# Nanobody design against an alpha/beta hydrolase

Target, an alpha/beta hydrolase from Pseudomonadota: MPNSVGHHWLLLRGLCRETAHWGSFPDLLQLSYPEATISSIDLPGTGRYYQGQSPDSIEAITAEVRGQALAAGLLAQPVTVLALSMGAMVAWEWLQRHPQEIAAAALVNTSFAGLSPFYRRMRWQSYRQFLGLLLERDLYKRELAIIKLVSNREDHYLETAKAWTAIQQIRPISLSNCLNQLKAAAQYVPVNRKPEAGLLILNGRGDRLVAPVCSEAIHHKWQIDISKHTWAGHDLCLDDGAWVANRLKHWTNQLSF

Starting nanobody, numbered sequentially along the chain: EVQLVESGGRLVRTGGSLRLSCAASGFTSSIRIMGWFRQAPGKEREVVAAILWSGDVTWHADFVKGRFTISRDNAKNTVYLQMNSLKPEDTAVYYCAAAVKGRGILDPEGWDYWGQGTQVTVSS

Predicted structure:
């Protein structure tokens, strides 16, 4: 059977974000995998689906994301998943329910309940910034505050704030959908079984939202290979997409399916 | 709509160098990736190199790696292909292309806009 690893990518964003928030990263990935198809799916309650209601469990979110992938014809061959934060919980759940559909998965800056406490899954140092976001009514200032929390590339802040403001102006994420997603992420406890698919953890040591030790806990629990970026923040692909693509290329070259 | 105009194709000797230019105009804000293709007589069109519209990240086909370099001038909306150490098998019509969607770059069908082509001939 042909080896599909690295040939059909599916990108999953995290909490309260949509596929447009990837920016140029999918194009950068395309240059690293010139023969690949690169697809992204919005989670329920975001992007294309912003007018609908998000489920409040990872299990239900996963079922809906999988349904959208099926409807789009993306599962004709097993996919290689790159998943950020809450998106990695979706990927993990998907691997448990339908392991034949995912050939390999890269999990970026993520965490699981039961492996890490809530104050590391969302660092207590970021709580003030979150409170400030709730009080900020100016959309641009709110998006800029989010970027400063999730990114360590100051040279990109203003440009990215403009782009993220435009995204939210067109497809605003409701507070109720963000809360449903947060509840889903907070409550997700994975089955204690390592999926058989090829797995990689990518971890930004500069992550100021999710403590880097959360990804290390997953590495230690299941002996999943981990690559650590010395300074990148939560949005690792935004901070250093070239580094991500390089690590992904090395990893997928080592896999045999 | 996007318009692409190539220039710089000509006859050169084996071992020589040549720089192709591709000027993009029109709705260039929609461009995500720019690239160069070539088509030799009797062969299928094949991708030579690609670059992010931002100008930071490039890709080159193995058969030109080390010899050809794609680059972009941000101020001029122009993409270049610097071709060094030219060989007779590099003889082809070279096409500039732009993609506005993220699809595989090896297949010409993944590219949305094309120039008219410029002939490069490498003599022995």
């Amino acid at each position: 059977m042909p080896n599909s690893v690295g040939h059909h990518w599916l990108l999953l964003r995290g909490l309260c974000r949509e596929t447009a928030h990837w920016g140029s990263f999918p194009d950068l990935l395309q240059l690293s995998y010139p023969e690949a198809t690169i697809s992204s799916i919005d989670l329920p309650g975001t992007g294309r689906y912003y007018q609908g209601q998000s489920p409040d469990s990872i299990e239900a979110i996963t079922a809906e994301v999988r349904g959208q992938a099926l409807a789009a014809g993306l599962l004709a061959q097993p996919v290689t998943v790159l998943a950020l934060s809450m998106g990695a919980m979706v990927a993990w759940e998907w691997l448990q329910r339908h392991p034949q559909e995912i050939a390999a998965a890269a999990l970026v800056n993520t965490s699981f309940a039961g492996l890490s406490p809530f104050y590391r899954r969302m660092r207590w140092q970021s709580y003030r910034q979150f409170l400030g976001l709730l009080l900020e009514r100016d959309l641009y200032k709110r998006e800029l505050a989010i970027i400063k929390l999730v990114s360590n590339r100051e040279d990109h802040y203003l440009e990215t704030a403009k782009a993220w403001t435009a995204i939210q102006q067109i497809r605003p994420i409701s507070l109720s959908n963000c809360l449903n997603q947060l509840k889903a992420a907070a409550q997700y406890v994975p089955v204690n079984r390592k999926p058989e698919a090829g797995l990689l953890i990518l971890n930004g040591r500069g992550d100021r939202l999710v403590a880097p030790v959360c990804s290390e806990a997953i590495h230690h629990k299941w002996q999943i290979d981990i690559s650590k970026h010395t300074w990148a923040g939560h949005d690792l692909c935004l901070d250093d997409g070239a580094w991500v693509a390089n690590r992904l290329k090395h990893w997928t070259n080592q896999l045999s399916f | 709509e996007v318009q692409l105009v190539e220039s710089g194709g000509r006859l050169v000797r084996t071992g020589g160098s040549l720089r192709l230019s591709c000027a993009a105009s029109g709705f260039t804000s929609s461009i995500r990736i720019m690239g160069w293709f070539r088509q030799a007589p009797g062969k299928e069109r094949e991708v030579v190199a690609a670059i992010l519209w931002s100008g930071d990240v490039t890709w080159h086909a193995d058969f030109v790696k080390g010899r050809f370099t794609i680059s972009r001038d941000n101020a001029k909306n122009t993409v270049y292909l610097q071709m060094n150490s030219l060989k007779p098998e590099d003889t082809a019509v070279y096409y500039c292309a732009a993609a506005v969607k993220g699809r595989g770059i090896l297949d010409p069908e993944g590219w949305d806009y094309w120039g008219q082509g410029t002939q490069v001939t490498v003599s022995s």

All structures and binding effects described here were computed, and would need experiments to confirm them.

## The base of CDR3 and the CDR2 surface

In the first trial, the binder's Ala99Gly variant was predicted to be a worse binder than the reference, at that point the starting design. Neither residue at this CDR3 position held a steady contact with the target, but binder Ile33 lost its packing against target Asp27. The alanine methyl may have helped support the binding loops.

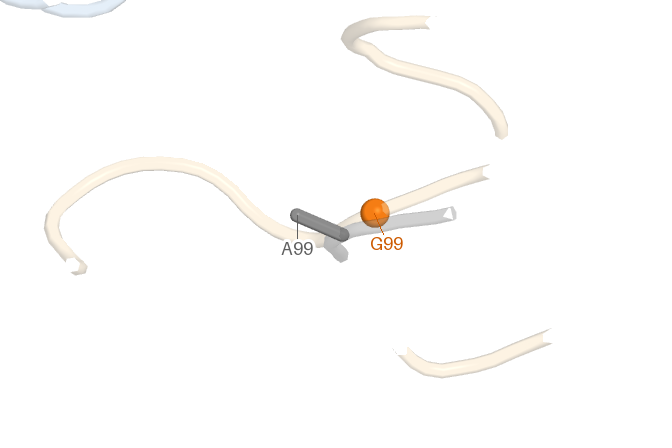
Ala99Gly, with the old side chain in gray and the new residue in orange; target residues, blue in other close-ups, are too distant to appear. Dashes in these pictures mark polar contacts in a single prediction; the description keeps to bonds found in a majority of the models.

In simulations of the complex, the Thr58Leu variant was predicted to bind far less favorably than the reference. Thr58 in CDR2 had only grazed target Leu31, and with leucine the binder could not be placed reliably. So light a contact did not explain so large a loss.

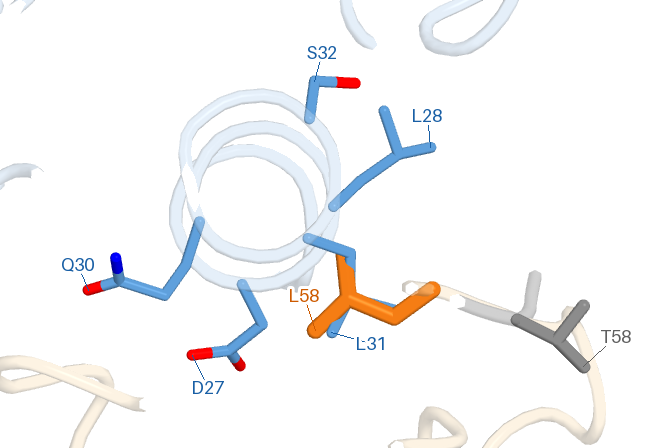
Thr58Leu laid onto the reference pose, with target Asp27, Leu28, Gln30, Leu31 and Ser32.

Carrying Leu52Ala in CDR2, the modelled complex appeared more stable, and this variant became the reference. Leucine had rested against target Asp27, whereas alanine only brushed target Asp27 and Leu31. Removing a bulky hydrophobic group beside a carboxylate may have let the binder settle more comfortably against the target helix.

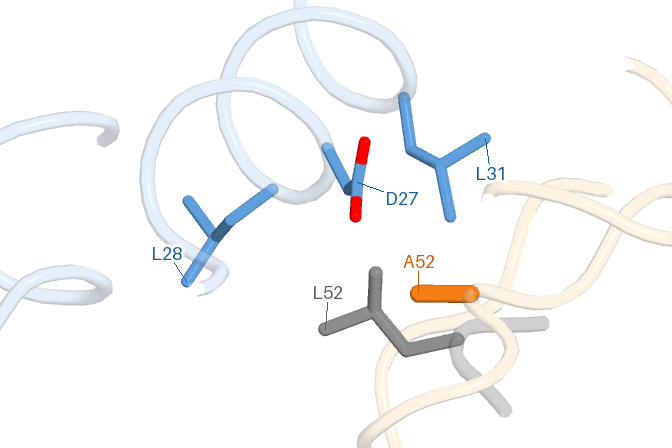
Leu52Ala with target Asp27, Leu28 and Leu31.

## CDR1 and the CDR3 loop

The Ile33Asn variant was predicted to be a far worse binder than the reference. Ile33 in CDR1 had packed against target Gln30 and Leu31, and asparagine left no dependable binding pose. A polar amide was probably a poor partner for the target's leucine.

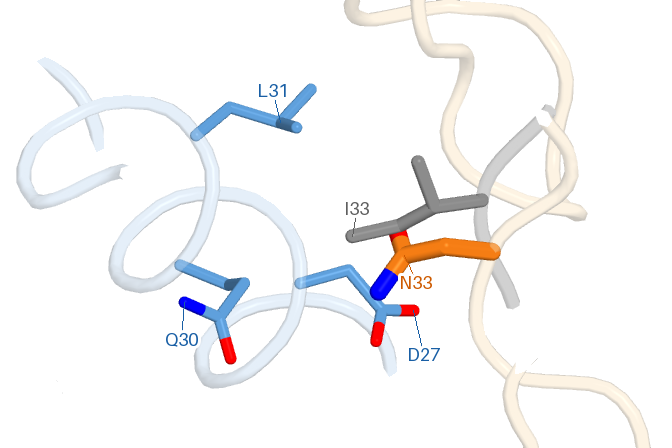
Ile33Asn with target Asp27, Gln30 and Leu31.

In simulations, the Ile33Leu variant was computed to bind about as favorably as the reference, which was retained. Leucine kept the contact with target Leu31 and exchanged target Gln30 for Asp27. Binder Arg103 gained a backbone hydrogen bond to target Gln30, and binder Ile105 reached target Leu31, without a net benefit.

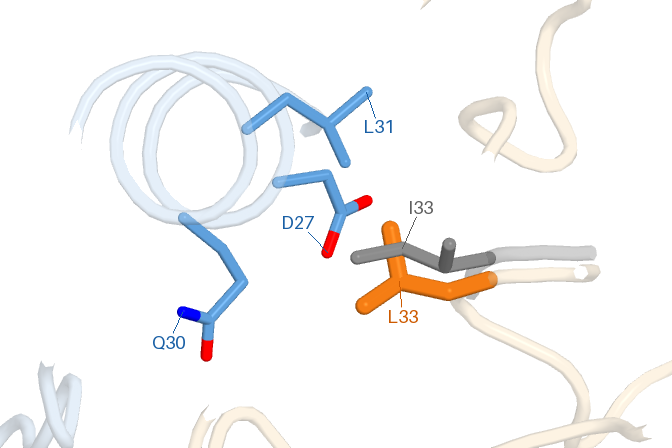
Ile33Leu with target Asp27, Gln30 and Leu31.

With Gly102Val in CDR3, the modelled complex appeared less stable than the reference. Glycine had formed a backbone-to-backbone hydrogen bond with Ile38 on a target strand, whereas valine lay against target Asp27 and Gln30. Binder Gly104 lost its bond to target Ala36, and binder Ile33 and Ile105 came off target Gln30. New packing of binder Val57 on target Ala242 and binder Ile105 on target Leu31 apparently could not replace the backbone pairing.

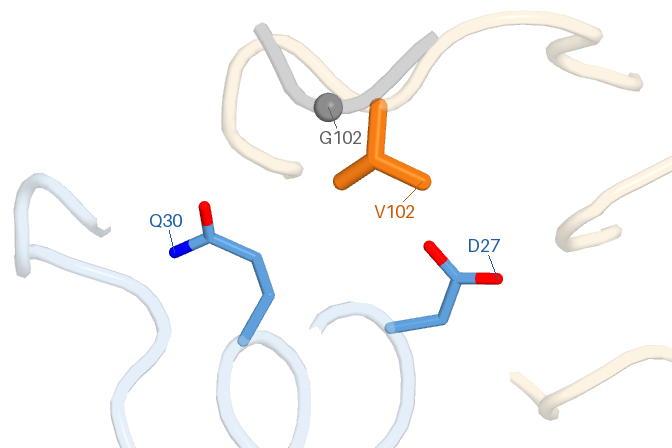
Gly102Val with target Asp27 and Gln30, the earlier binder laid onto the new pose.

The Gly104Thr variant was computed to be a much worse binder than the reference. The backbone of this CDR3 glycine had hydrogen-bonded to target Gln30 and to the backbone of target Ala36; threonine instead leaned on target Glu35 and Ala36. Binder Val57 reached target Ala242, but binder Ile33, Gly102 and Ile105 lost their contacts with target Leu31, Ile38 and Gln30, respectively. The added side chain probably displaced the loop.

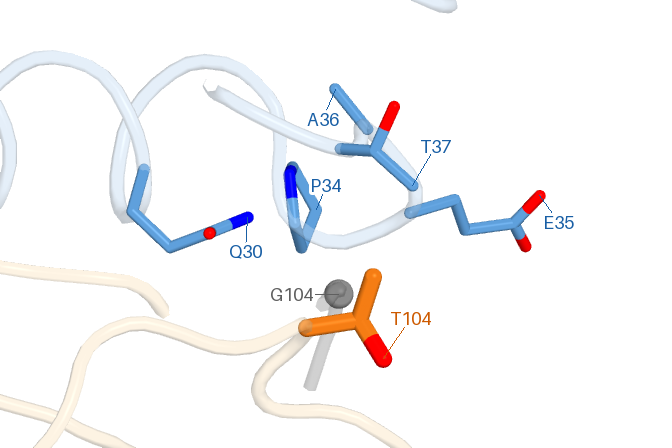
Gly104Thr with target Gln30, Pro34, Glu35, Ala36 and Thr37.

In simulations, the Arg32Val variant was predicted to bind far less favorably than the reference. Arg32 in CDR1 had lain against target Asp27, and the variant's placement was uncertain. Valine offered neither the reach nor the positive charge that presumably suited this acidic neighbor.

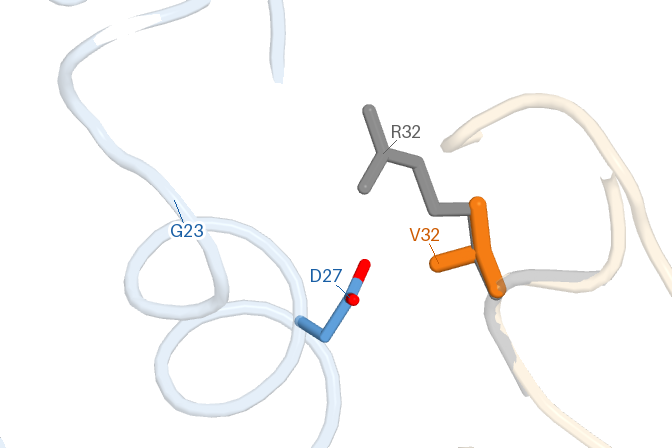
Arg32Val laid onto the reference pose, with target Gly23 and Asp27.

Carrying Gly104His, the modelled complex appeared far less stable than the reference. Histidine lost the glycine's bonds to target Gln30 and Ala36 and made no lasting contact of its own. Binder Gly102 separated from target Ile38, and binder Ile33 and Ile105 from target Gln30, although binder Val57 met target Ala242. As with threonine, the loop seemed unable to hold its shape with a side chain here.

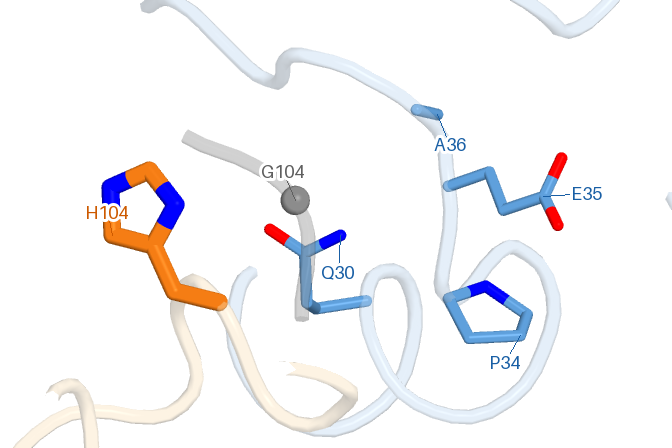
Gly104His with target Gln30, Pro34, Glu35 and Ala36.

## The target helix around Leu28 and Leu31

The Val57Thr variant was predicted to be a better binder and became the reference, keeping Leu52Ala. Both valine and threonine at this CDR2 position packed against target Leu28 and Leu31, so the contacts did not explain the gain. Threonine has a similar branched shape, and its hydroxyl may have suited a partly exposed site.

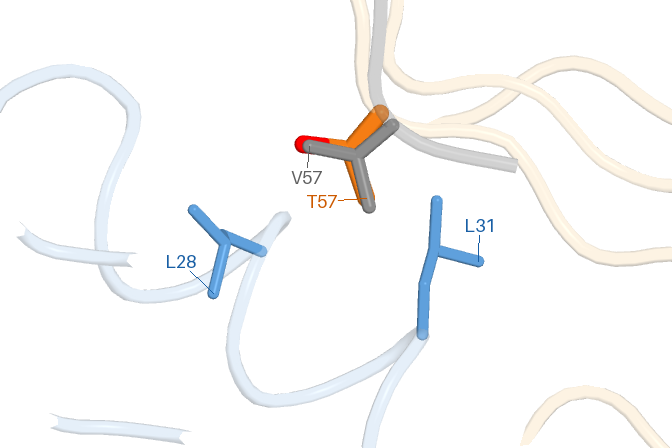
Val57Thr with target Leu28 and Leu31.

Simulated again in this new background, Ile33Leu was predicted to bind about as favorably as the reference and was not kept. Leucine covered target Asp27, Gln30 and Leu31, just as isoleucine now did. Hydrogen bonds appeared from binder Arg32 to the backbone of target Gly23 and from the backbone of binder Arg103 to target Gln30, while binder Ile105 met target Leu31. Again, extra contacts brought no clear advantage.

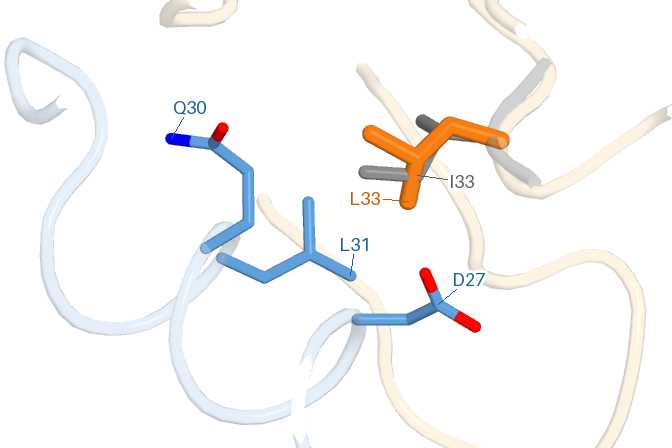
Ile33Leu with target Asp27, Gln30 and Leu31.

## CDR3 and the surface facing target Pro34

With Trp111Tyr in CDR3, the modelled complex appeared less stable than the reference. Neither aromatic residue engaged the target steadily, yet binder Trp59 lost its packing against target Leu31. The larger ring may have supported the binding surface indirectly.

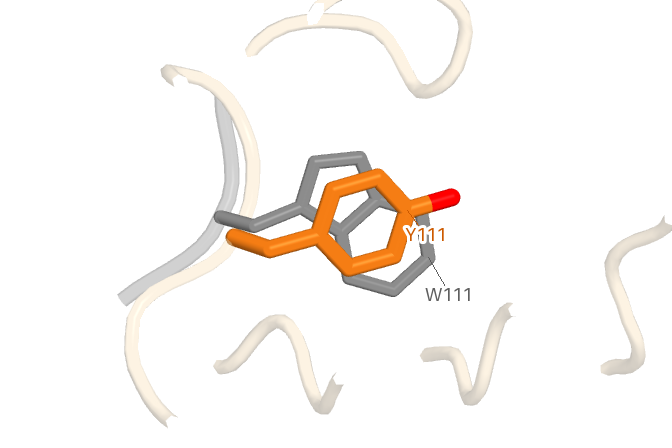
Trp111Tyr, with no target residue near enough to be drawn.

The Gly104Ala variant was predicted to be a far worse binder than the reference. Where glycine had bonded through its backbone to target Gln30 and Ala36, alanine gave no trustworthy pose. Even a methyl group seemed too much, suggesting either very little room or a backbone conformation that only glycine adopts easily.

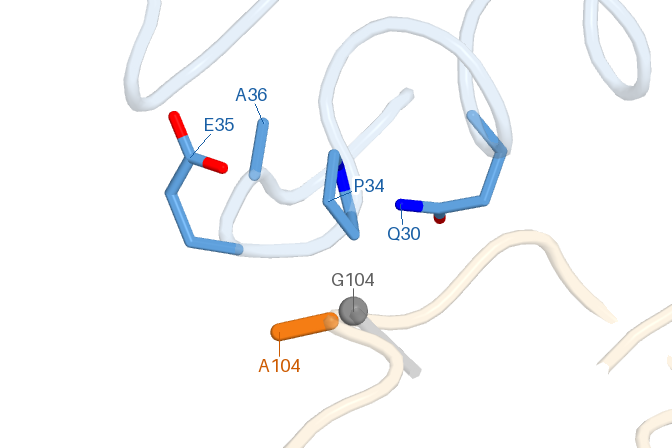
Gly104Ala laid onto the reference pose, with target Gln30, Pro34, Glu35 and Ala36.

In simulations, the Lys101Gly variant was predicted to bind more favorably and became the reference. This CDR3 lysine had made no persistent target contact, and glycine just skimmed target Gln30. The backbone of binder Gly102 gained a hydrogen bond to target Gln30, and binder Arg32 bonded to the backbone of target Gly23, while binder Ile33 left target Asp27. Added flexibility may have let the loop fit the target more closely.

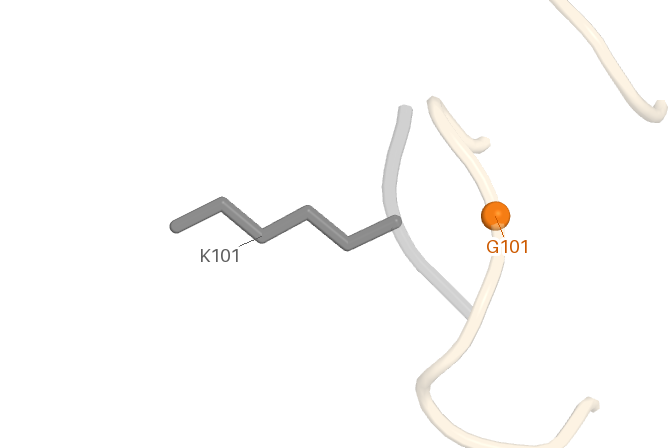
Lys101Gly, with no target residue near enough to be drawn.

Carrying Trp59Val in CDR2, the modelled complex appeared far less stable than the reference. Tryptophan had spanned target Leu31 and Pro34, which valine scarcely reached, and binder Ile33 also lost target Leu31. Hydrophobic character alone seemed insufficient without the breadth of the indole ring.

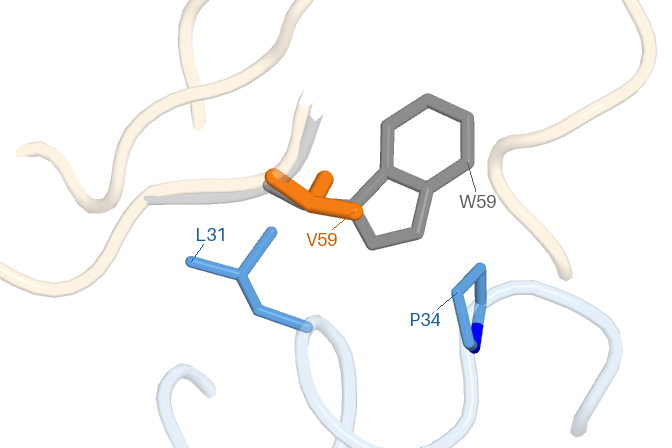
Trp59Val with target Leu31 and Pro34.

The Gly104Glu variant was computed to be a much worse binder than the reference. The glycine's hydrogen bonds to target Gln30 and Ala36 disappeared, and glutamate lay against target Asn246, outside the usual site. Since the other replacements here had also fared poorly, losing glycine probably mattered more than adding charge.

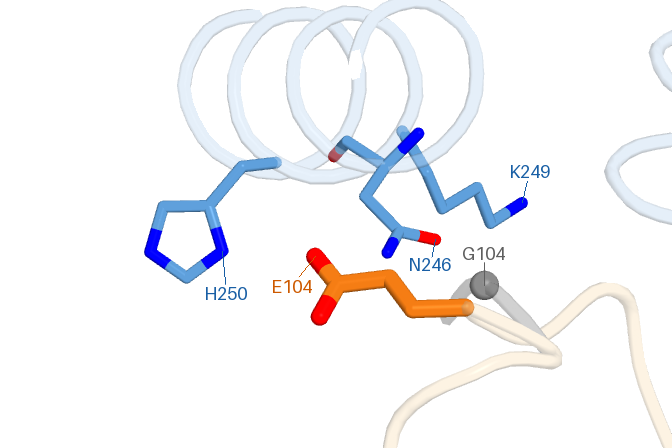
Gly104Glu with target Asn246, Lys249 and His250, the earlier binder laid onto the new pose.

## The whole interface

The best design combined Leu52Ala, Val57Thr and Lys101Gly. It was predicted to bind far better than the starting nanobody, and its interface was modelled with confidence.

Final sequence: EVQLVESGGRLVRTGGSLRLSCAASGFTSSIRIMGWFRQAPGKEREVVAAIAWSGDTTWHADFVKGRFTISRDNAKNTVYLQMNSLKPEDTAVYYCAAAVGGRGILDPEGWDYWGQGTQVTVSS

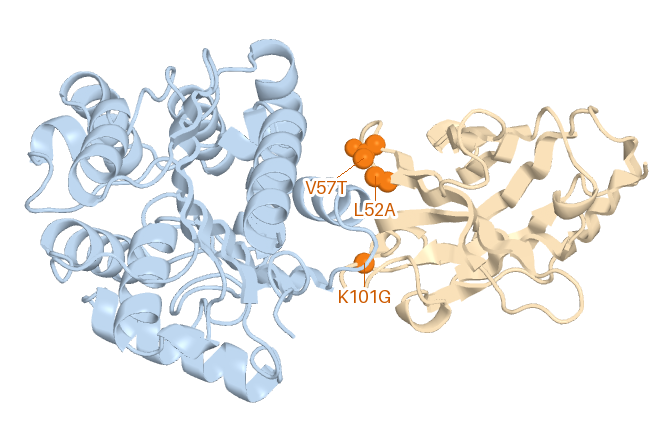
The final complex, with the target in pale blue, the binder in pale orange and the side chains that differ from the start as orange spheres.

Along the target helix, the predictions favored packing around Leu31. On the binder, this meant an aliphatic residue at 33, where isoleucine and leucine did about equally well, and a broad tryptophan at 59 reaching across to target Pro34. Threonine was preferred to valine at 57, beside target Leu28 and Leu31. Near target Asp27, the models favored a small alanine at binder position 52 and arginine at 32, which in the final design formed a salt bridge with that aspartate and a hydrogen bond to the backbone of target Gly23.

In CDR3, the predictions favored glycine at 101, 102 and 104. Binder Gly102 and Gly104 paired with the backbones of target Ile38 and Ala36, respectively, and also bonded to target Gln30. Binder Ile105 packed against target Gln30 and Pro34 and bonded to the proline's backbone, while binder Leu106 covered target Pro34 and Glu35; neither position was varied.

The replacements to avoid, according to the models, were above all a side chain at binder position 104, a polar amide at 33, a short side chain such as valine at 32 or 59, and leucine in place of Thr58. They also disfavored valine at 102, and favored keeping binder Ala99 and Trp111 even though neither made steady contact with the target.